User: Which surface of the target, a DUF3850 domain-containing protein from Candidatus Saccharibacteria, does this 90-residue minibinder cover?

Target: MKIITKKSYPDLFEKVLAGEKTFDMRVADFDIQPGDILEQVEVNYDGTPTGRKVRHVVGEVLRTKEIDFWKQEDIDQYGYQVMSLAERVD

Starting binder: GKKRPLKENDNLTAEFIDEDGKEREADVKVKMTKKTLTITVTVDGETFTKKLKRMSLARAELAAIVFAAYAIKKALGVPPERLSMTMVLN

Here is the predicted structure of the unmutated complex.
């Protein structure tokens, strides 16, 4: 089990806290697996931390490199991965 | 606001912010049969459809999210790394 920390902007962070946004999609330049913990740290658009954080168990993970509908010229070195946010754990 | 589970024949709304800062929506339809998952996204008057092998409902939701991001990029030029999007089940 790993804890991976990533930044999140306030508008989407609020929706995550409210349980309205139940996934996180970002560049797949890091390893994360079902059962790991995603920690989202809220930051302002200038990059400064707001002081709020939230943690979830990662549920399913789907990576765009595993699916064939992205054209090759649209995929960078890593592609994207989307992670469902299972139970909150903080 | 708690989120409900995806159904095998379902309609979702992808709410997002375009590159001009304007709030936009894409219509997302999911239909899963014995062997096939079909995802249809309508955004900016264009319709995109993808058929995939049947998968769990949890993974199907992630596939719908990824395909919506793909369709939004194709229709409006918004790259996934700059896409501020949530998925709302109606």
């Amino acid at each position: 089990m790993k804890i991976i920390t990533k930044k999140s902007y306030p508008d989407l962070f609020e929706k995550v806290l409210a349980g309205e946004k139940t996934f996180d999609m970002r560049v797949a330049d890091f390893d994360i697996q079902p059962g790991d913990i995603l920690e989202q740290v809220e930051v302002n658009y200038d990059g400064t931390p707001t002081g709020r954080k939230v943690r979830h168990v990662v549920g399913e993970v789907l990576r765009t490199k595993e699916i064939d509908f992205w054209k090759q010229e649209d995929i960078d070195q890593y592609g994207y991965q989307v992670m469902s946010l299972a139970e909150r754990v903080d | 606001g708690k989120k409900r589970p995806l159904k095998e024949n379902d309609n979702l709304t992808a709410e997002f912010i375009d590159e001009d800062g304007k709030e936009r929506e894409a219509d997302v339809k999911v239909k899963m049969t014995k062997k096939t998952l079909t995802i249809t996204v309508t955004v900016d008057g264009e319709t995109f459809t993808k058929k995939l092998k049947r998968m769990s409902l949890a993974r199907a939701e992630l596939a719908a999210i990824v395909f919506a991001a793909y369709a939004i990029k194709k229709a409006l030029g918004v790259p996934p790394e700059r896409l501020s999007m949530t998925m709302v089940l109606n």

Expert: Its helix lies across a hydrophobic patch formed by target F23, M25, L62, I67, F69, W70 and V82, with acidic E60 and D68 at the rim. All structures and outcomes here are computed predictions, not measurements. Each design is compared with the template, the best binder so far.

User: Binder R59 forms a salt bridge with target E60 and hydrogen-bonds to the target V61 backbone, while binder F67 rests on target F69. With R59A and F67Y in the helix, does the binder attach better?

Expert: No, it is predicted to attach less well. No reliable pose emerges. Alanine cannot make arginine's polar links, which may matter, but the tyrosine could also contribute.

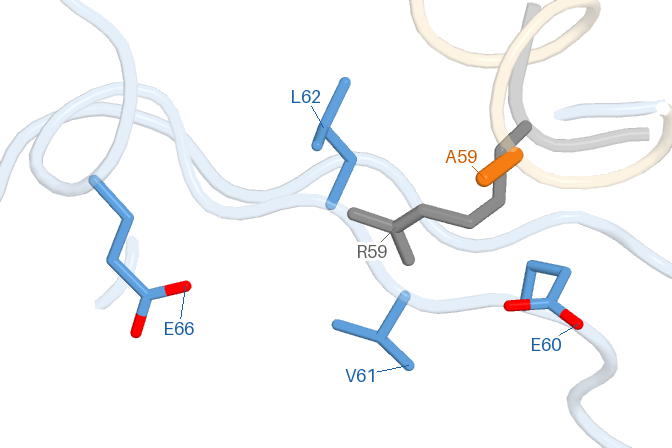
R59A near target E60, V61 and E66, with the old side chain gray, the new one orange and target residues blue. Here and below, any dashes link polar atoms that lie close in one sampled model; the description keeps to bonds found in a majority of the models.

User: Binder A14, in the first strand, has no steady target contact. Is complex formation favored or disfavored by A14M?

Expert: Favored, in the prediction, and this design becomes the template. Methionine just grazes target F23, so its extra reach may extend the hydrophobic interface.

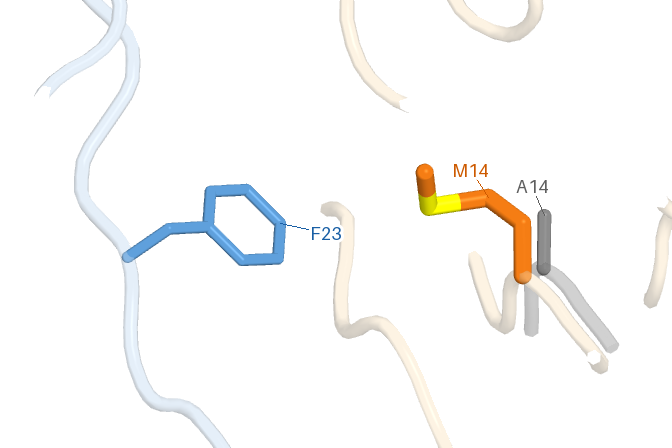
A14M beside target F23.

User: Binder L62 sits against target E60, V61, L62, V82 and S84. Binder R59 now pairs with target E60 and E66, and binder F67 meets target F69. Is R59F with L62M and F67M beneficial, detrimental or neutral?

Expert: Strongly detrimental, as modelled, with no dependable pose. Lost charge pairing and altered helix packing are both plausible causes.

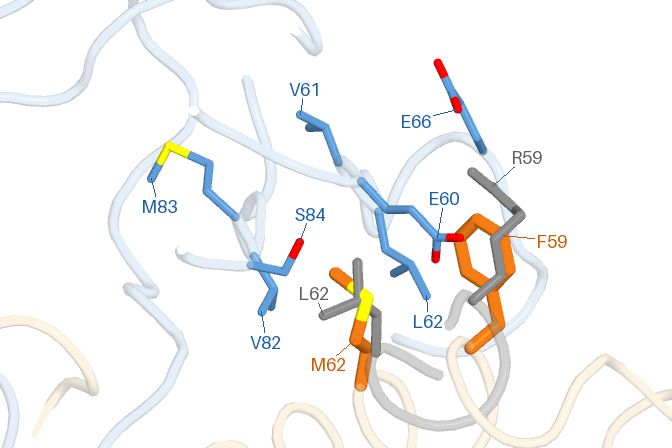
L62M and R59F near target E60, E66, V82 and S84.

User: Judge L62N alone, which puts an amide in that leucine's place. Does binding drop?

Expert: Yes, predicted binding drops. Asparagine still touches target L62 and V82 and hydrogen-bonds to target S84 and the E60 backbone, but binder R59 loses its bond to target V61. The new polar links probably do not repay the loss of leucine's nonpolar bulk.

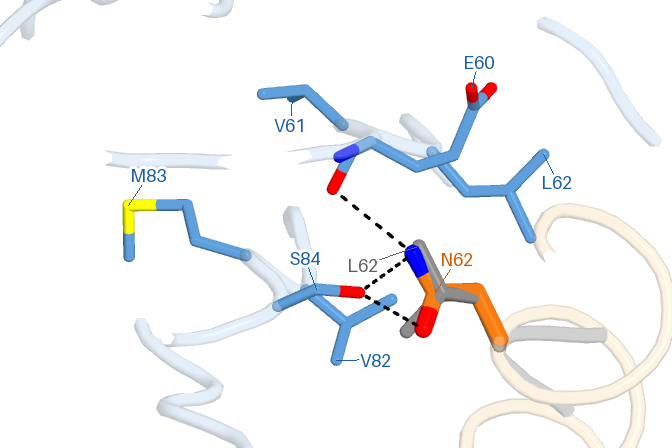
L62N among target E60, L62, V82 and S84.

User: Binder K2, in a loop, brushes target G19. Does the binder attach better with K2V plus L62I at that same leucine?

Expert: No, weaker attachment is expected, and the pose is uncertain. Isoleucine branches close to the backbone and may fit this helix site poorly, although K2V is not excluded as a cause.

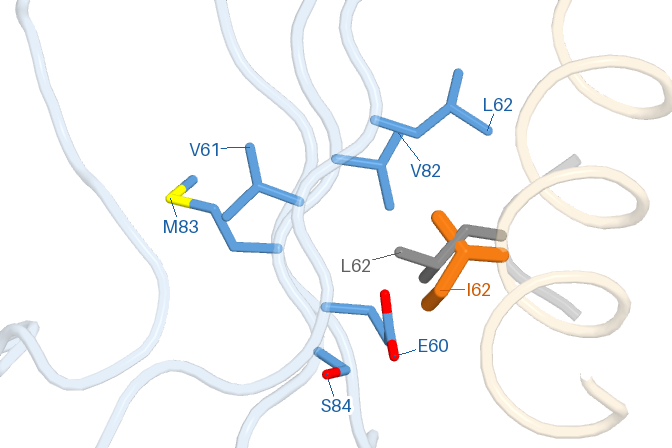
L62I near target V61, L62 and V82.

User: On the helix, binder I65 touches target F23, and binder Y70 lies against target F69 and W70. Do I65V and Y70S favor complex formation?

Expert: It is heavily disfavored in the prediction, which yields no trustworthy pose. Both side chains shrink, presumably leaving the target's aromatic rings less covered.

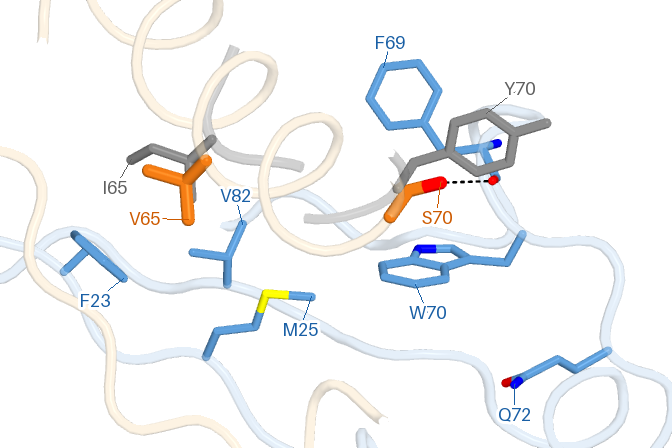
Y70S and I65V with target F23, F69 and W70.

User: Binder V66, in the helix, contacts target L62, I67, F69, W70 and V82. Binder S84, in a loop, touches target L12. Which label suits V66L with S84N?

Expert: Beneficial, by a large predicted margin, and both join the template. L66 reaches target M25 and makes a backbone hydrogen bond to target W70, while N84 stays on target L12. Binder I65 picks up target V82, and binder M85 a backbone bond to target K21. Leucine may fill the hydrophobic patch more fully, though neither mutation is tested alone.

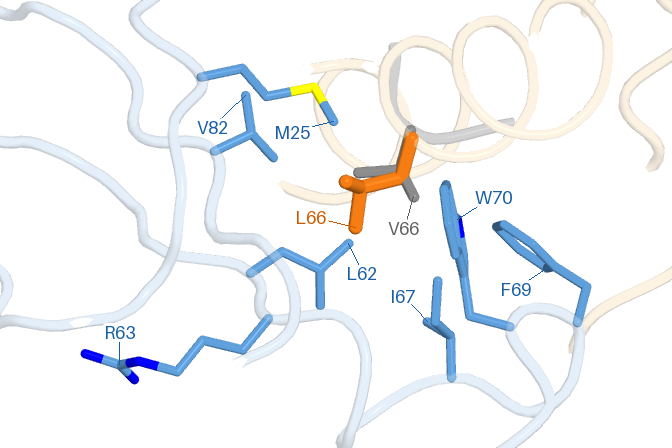
V66L among target M25, I67, F69, W70 and V82.

User: Binder strand residue K50 pairs with target D68 and touches F69. Binder loop residue P80 meets target M25, W70 and Y80, and binder M85 has that backbone bond. Does binding drop with K50Y, P80V and M85K?

Expert: Yes, computed binding drops sharply, and the pose shifts. Y50 keeps only target F69, V80 loses target W70, and K85 trades target K21 for Y9. Binder L66 also leaves target M25. Several anchors seem to loosen together.

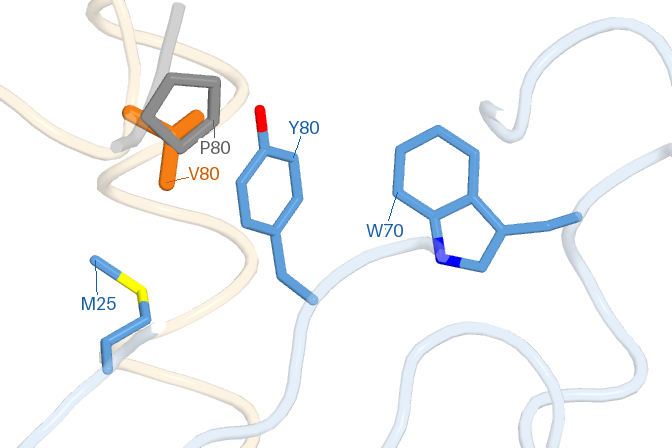
P80V beside target M25, W70 and Y80.

User: Binder K50 and F67 both touch target F69, and the lysine also pairs with target D68. Is attachment better after K50Y and F67L?

Expert: No, it is modelled as weaker. Y50 has no steady contact, L67 only skims target I67, and binder L66 loses target F69 and its bond to W70. The hold on this target loop appears to slacken.

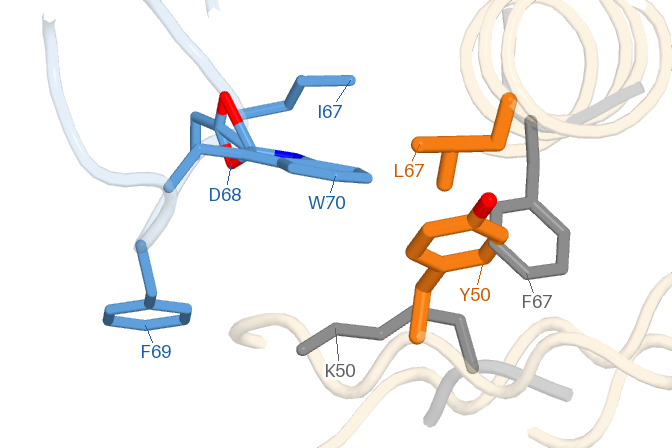
K50Y and F67L near target I67, D68 and F69.

User: Binder K50 and helix residue K74 pair with target D68 and D74 respectively, while binder L66 occupies the hydrophobic patch. Is formation favored by K50R, L66Y and K74R?

Expert: It is predicted to be strongly disfavored, with no credible pose. Both arginines preserve charge, so I suspect tyrosine is too large or polar for the patch, but its effect is not isolated.

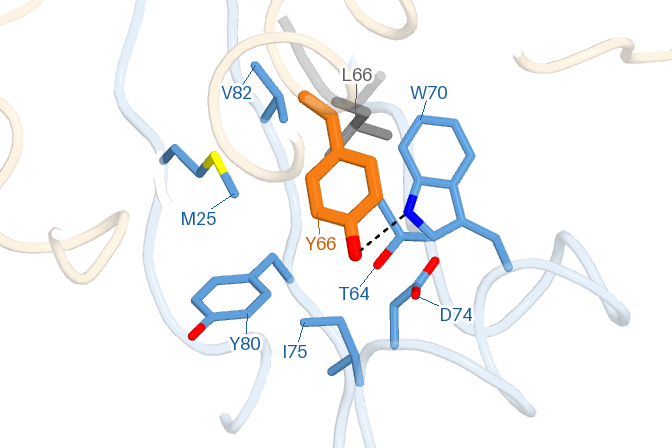
L66Y among target M25, T64, W70 and V82.

User: Binder K2 has no lasting contact in this template. How would you label K2R?

Expert: Neutral, by prediction, so the template stays. Arginine merely grazes target G19 and E20, probably too lightly to matter.

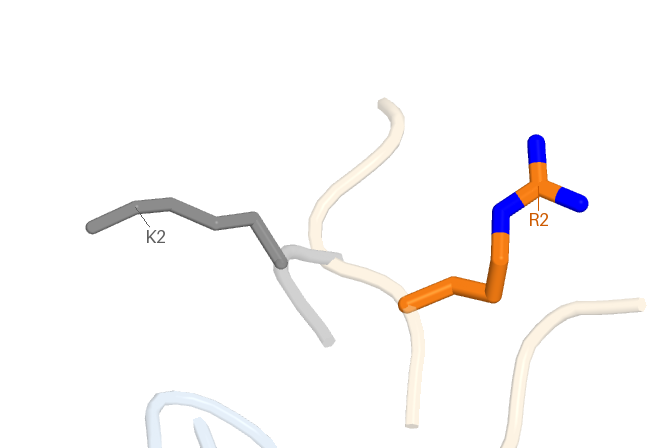
K2R, with the old binder laid onto the new pose and no target residue close enough to draw.

User: Binder R59 links to target E60, E66 and V61, and binder Y70 covers target F69 and W70. Does binding drop with R59N and Y70V?

Expert: Yes, predicted binding falls steeply, and no pose is dependable. The shorter residues likely give up both charge pairing and aromatic packing.

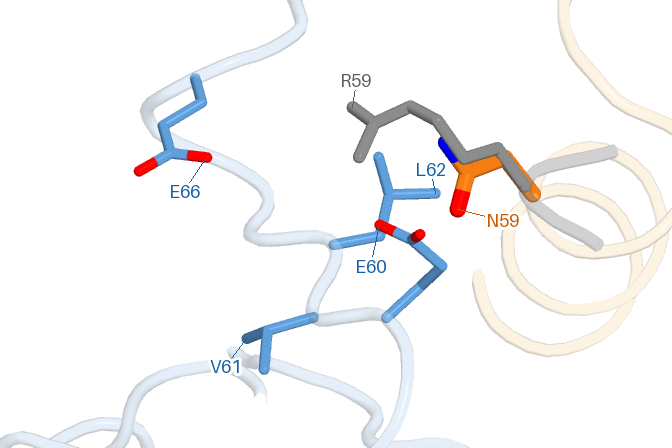
R59N near target E60, V61 and E66.

User: Binder N84 rests on target L12. Does N84Y make the binder attach better?

Expert: No, expected attachment is about as before, and N84 stays. Tyrosine touches target L12, K15 and K21 and hydrogen-bonds to K15, but binder M85 loses its backbone bond to target K21. Gain and loss may cancel.

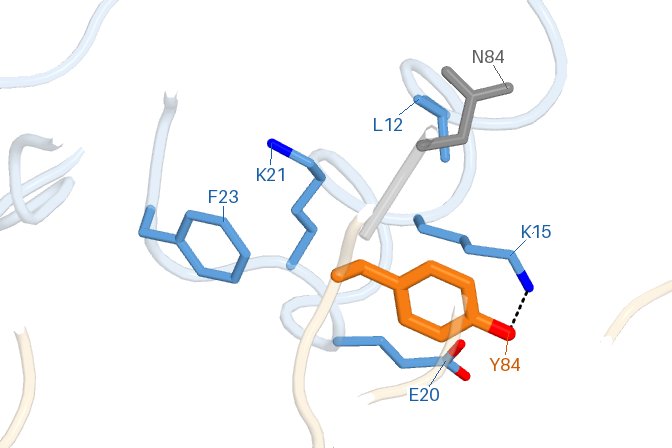
N84Y near target L12, K15 and K21, with the old binder laid onto the new pose.

User: Binder helix residue K73 leans on target W70, as does binder P80, which also meets target M25 and Y80. Do K73L and P80S favor formation?

Expert: They greatly disfavor it in the prediction, leaving the placement unresolved. Proline may both shape the loop and cover those rings, though K73L could share the blame.

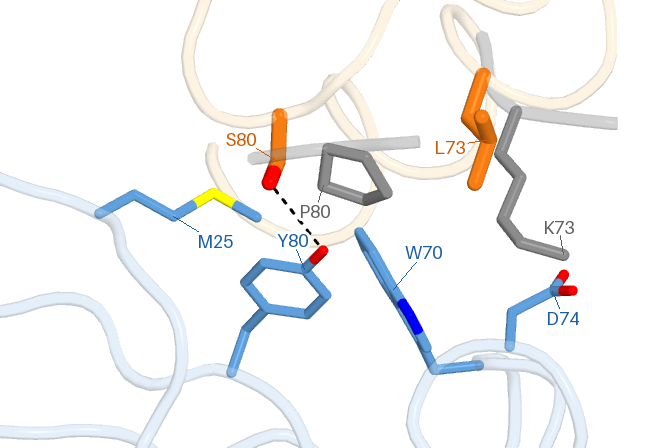
P80S and K73L with target M25, W70 and Y80.

User: Binder K22 in a strand, A75 in the helix and V78 in a loop all lack steady target contacts. Which label fits K22E, A75V and V78I together?

Expert: Beneficial, as computed, and all three enter the template. None gains a steady contact. Elsewhere, binder N84 adds a hydrogen bond to target D11 and binder L66 loses target M25. The contacts do not clearly explain the improvement.

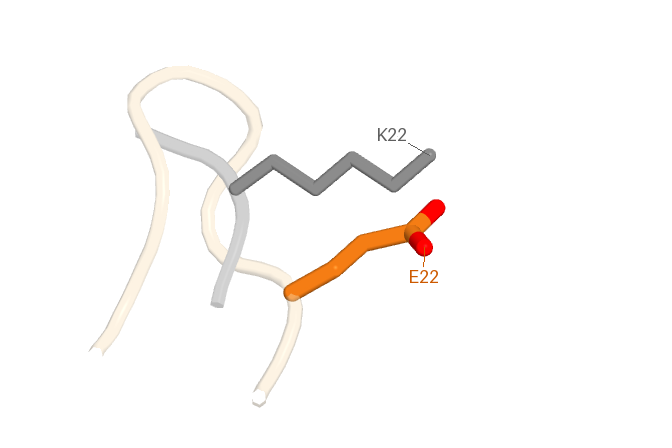
K22E, with no target residue close enough to draw.

User: Binder K50 still pairs with target D68 and touches F69. Does binding drop with K50Y alone?

Expert: Yes, modelled binding drops a long way. Tyrosine retains target F69 but forfeits the salt bridge, and binder L66 loses target I67, F69 and V82. Binder F67 and Y70 gain contacts, apparently without compensating. The charge pair may help seat the helix.

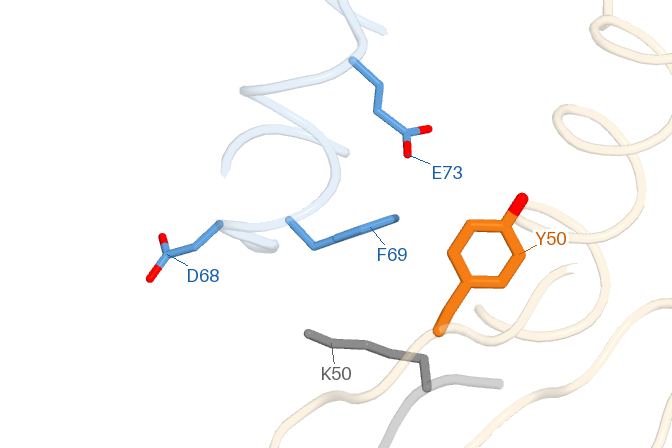
K50Y near target D68, F69 and E73.

User: In the binder's helix, A58 brushes target E60 and I65 contacts target F23 and V82. Binder loop residue E81 touches target V27 and hydrogen-bonds to target Y80. Is attachment better with A58Y, I65Y and E81S?

Expert: No, it is predicted to be far weaker, with no reliable pose. The tyrosines may crowd the interface, and serine may be too short to reach target Y80.

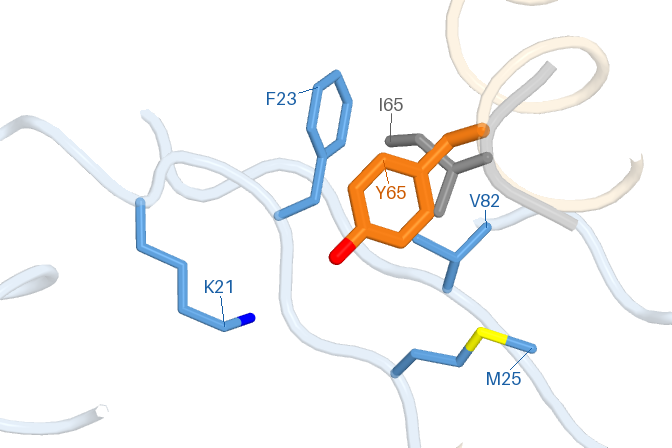
I65Y among target K21, F23, M25 and V82.

User: Binder Y70 lies against target F69 and W70. Is complex formation favored by Y70L alone?

Expert: It is strongly disfavored, as predicted. Leucine touches both rings and target Y80, yet binder I65, L66 and K73 lose target V82, I67 and W70 respectively. Despite new contacts from a binder strand, the helix seems to sit best with tyrosine here, consistent with the serine and valine designs.

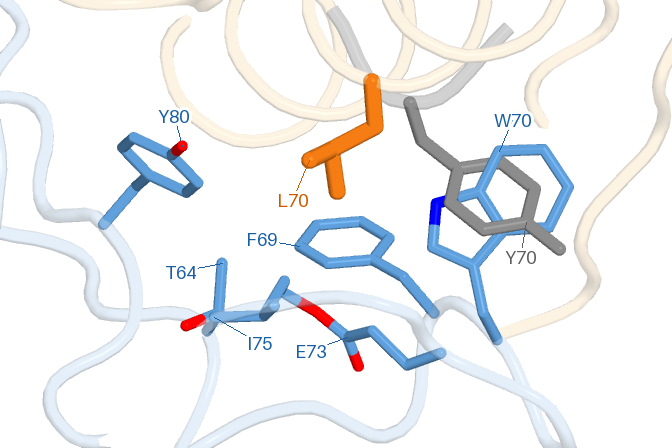
Y70L near target F69, W70 and Y80.

User: Which design is best overall?

Expert: The one carrying A14M, K22E, V66L, A75V, V78I and S84N. Its interface is confidently modelled, and it is predicted to bind far better than the start.

Final binder: GKKRPLKENDNLTMEFIDEDGEEREADVKVKMTKKTLTITVTVDGETFTKKLKRMSLARAELAAILFAAYAIKKVLGIPPERLNMTMVLN

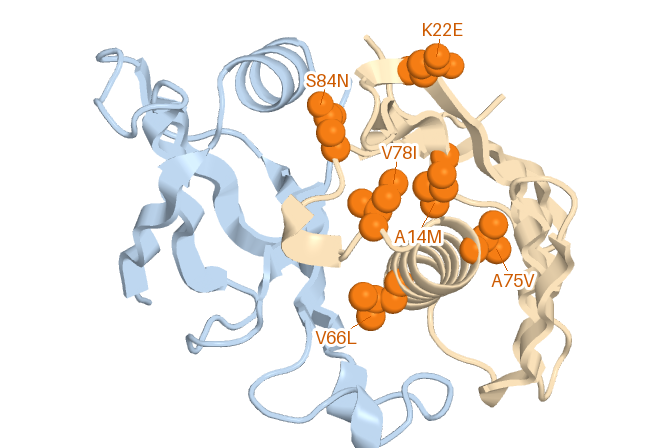
The whole final complex, with the target pale blue, the binder pale orange and side chains that differ from the start as orange spheres.

User: What does this target want from a binder?

Expert: The predictions favor a helix that lays aliphatic side chains, binder L62, I65 and L66, around target V82, with aromatic binder F67 on target F69 and binder Y70 on target F69 and W70. At the rim they favor positive charge: binder K50 for target D68, and binder R59 for target E60 and E66. Binder K73 and P80 cover target W70, while binder E81, N84 and the M85 backbone hydrogen-bond to target Y80, D11 and K21 respectively. Methionine is preferred to alanine at binder position 14.

Single mutations argue against asparagine at binder position 62, tyrosine at 50 and leucine at 70, even where new contacts appear. With less certainty, since the mutations come in groups, the predictions also advise against replacing binder R59 or P80, or putting tyrosine at 65 or 66.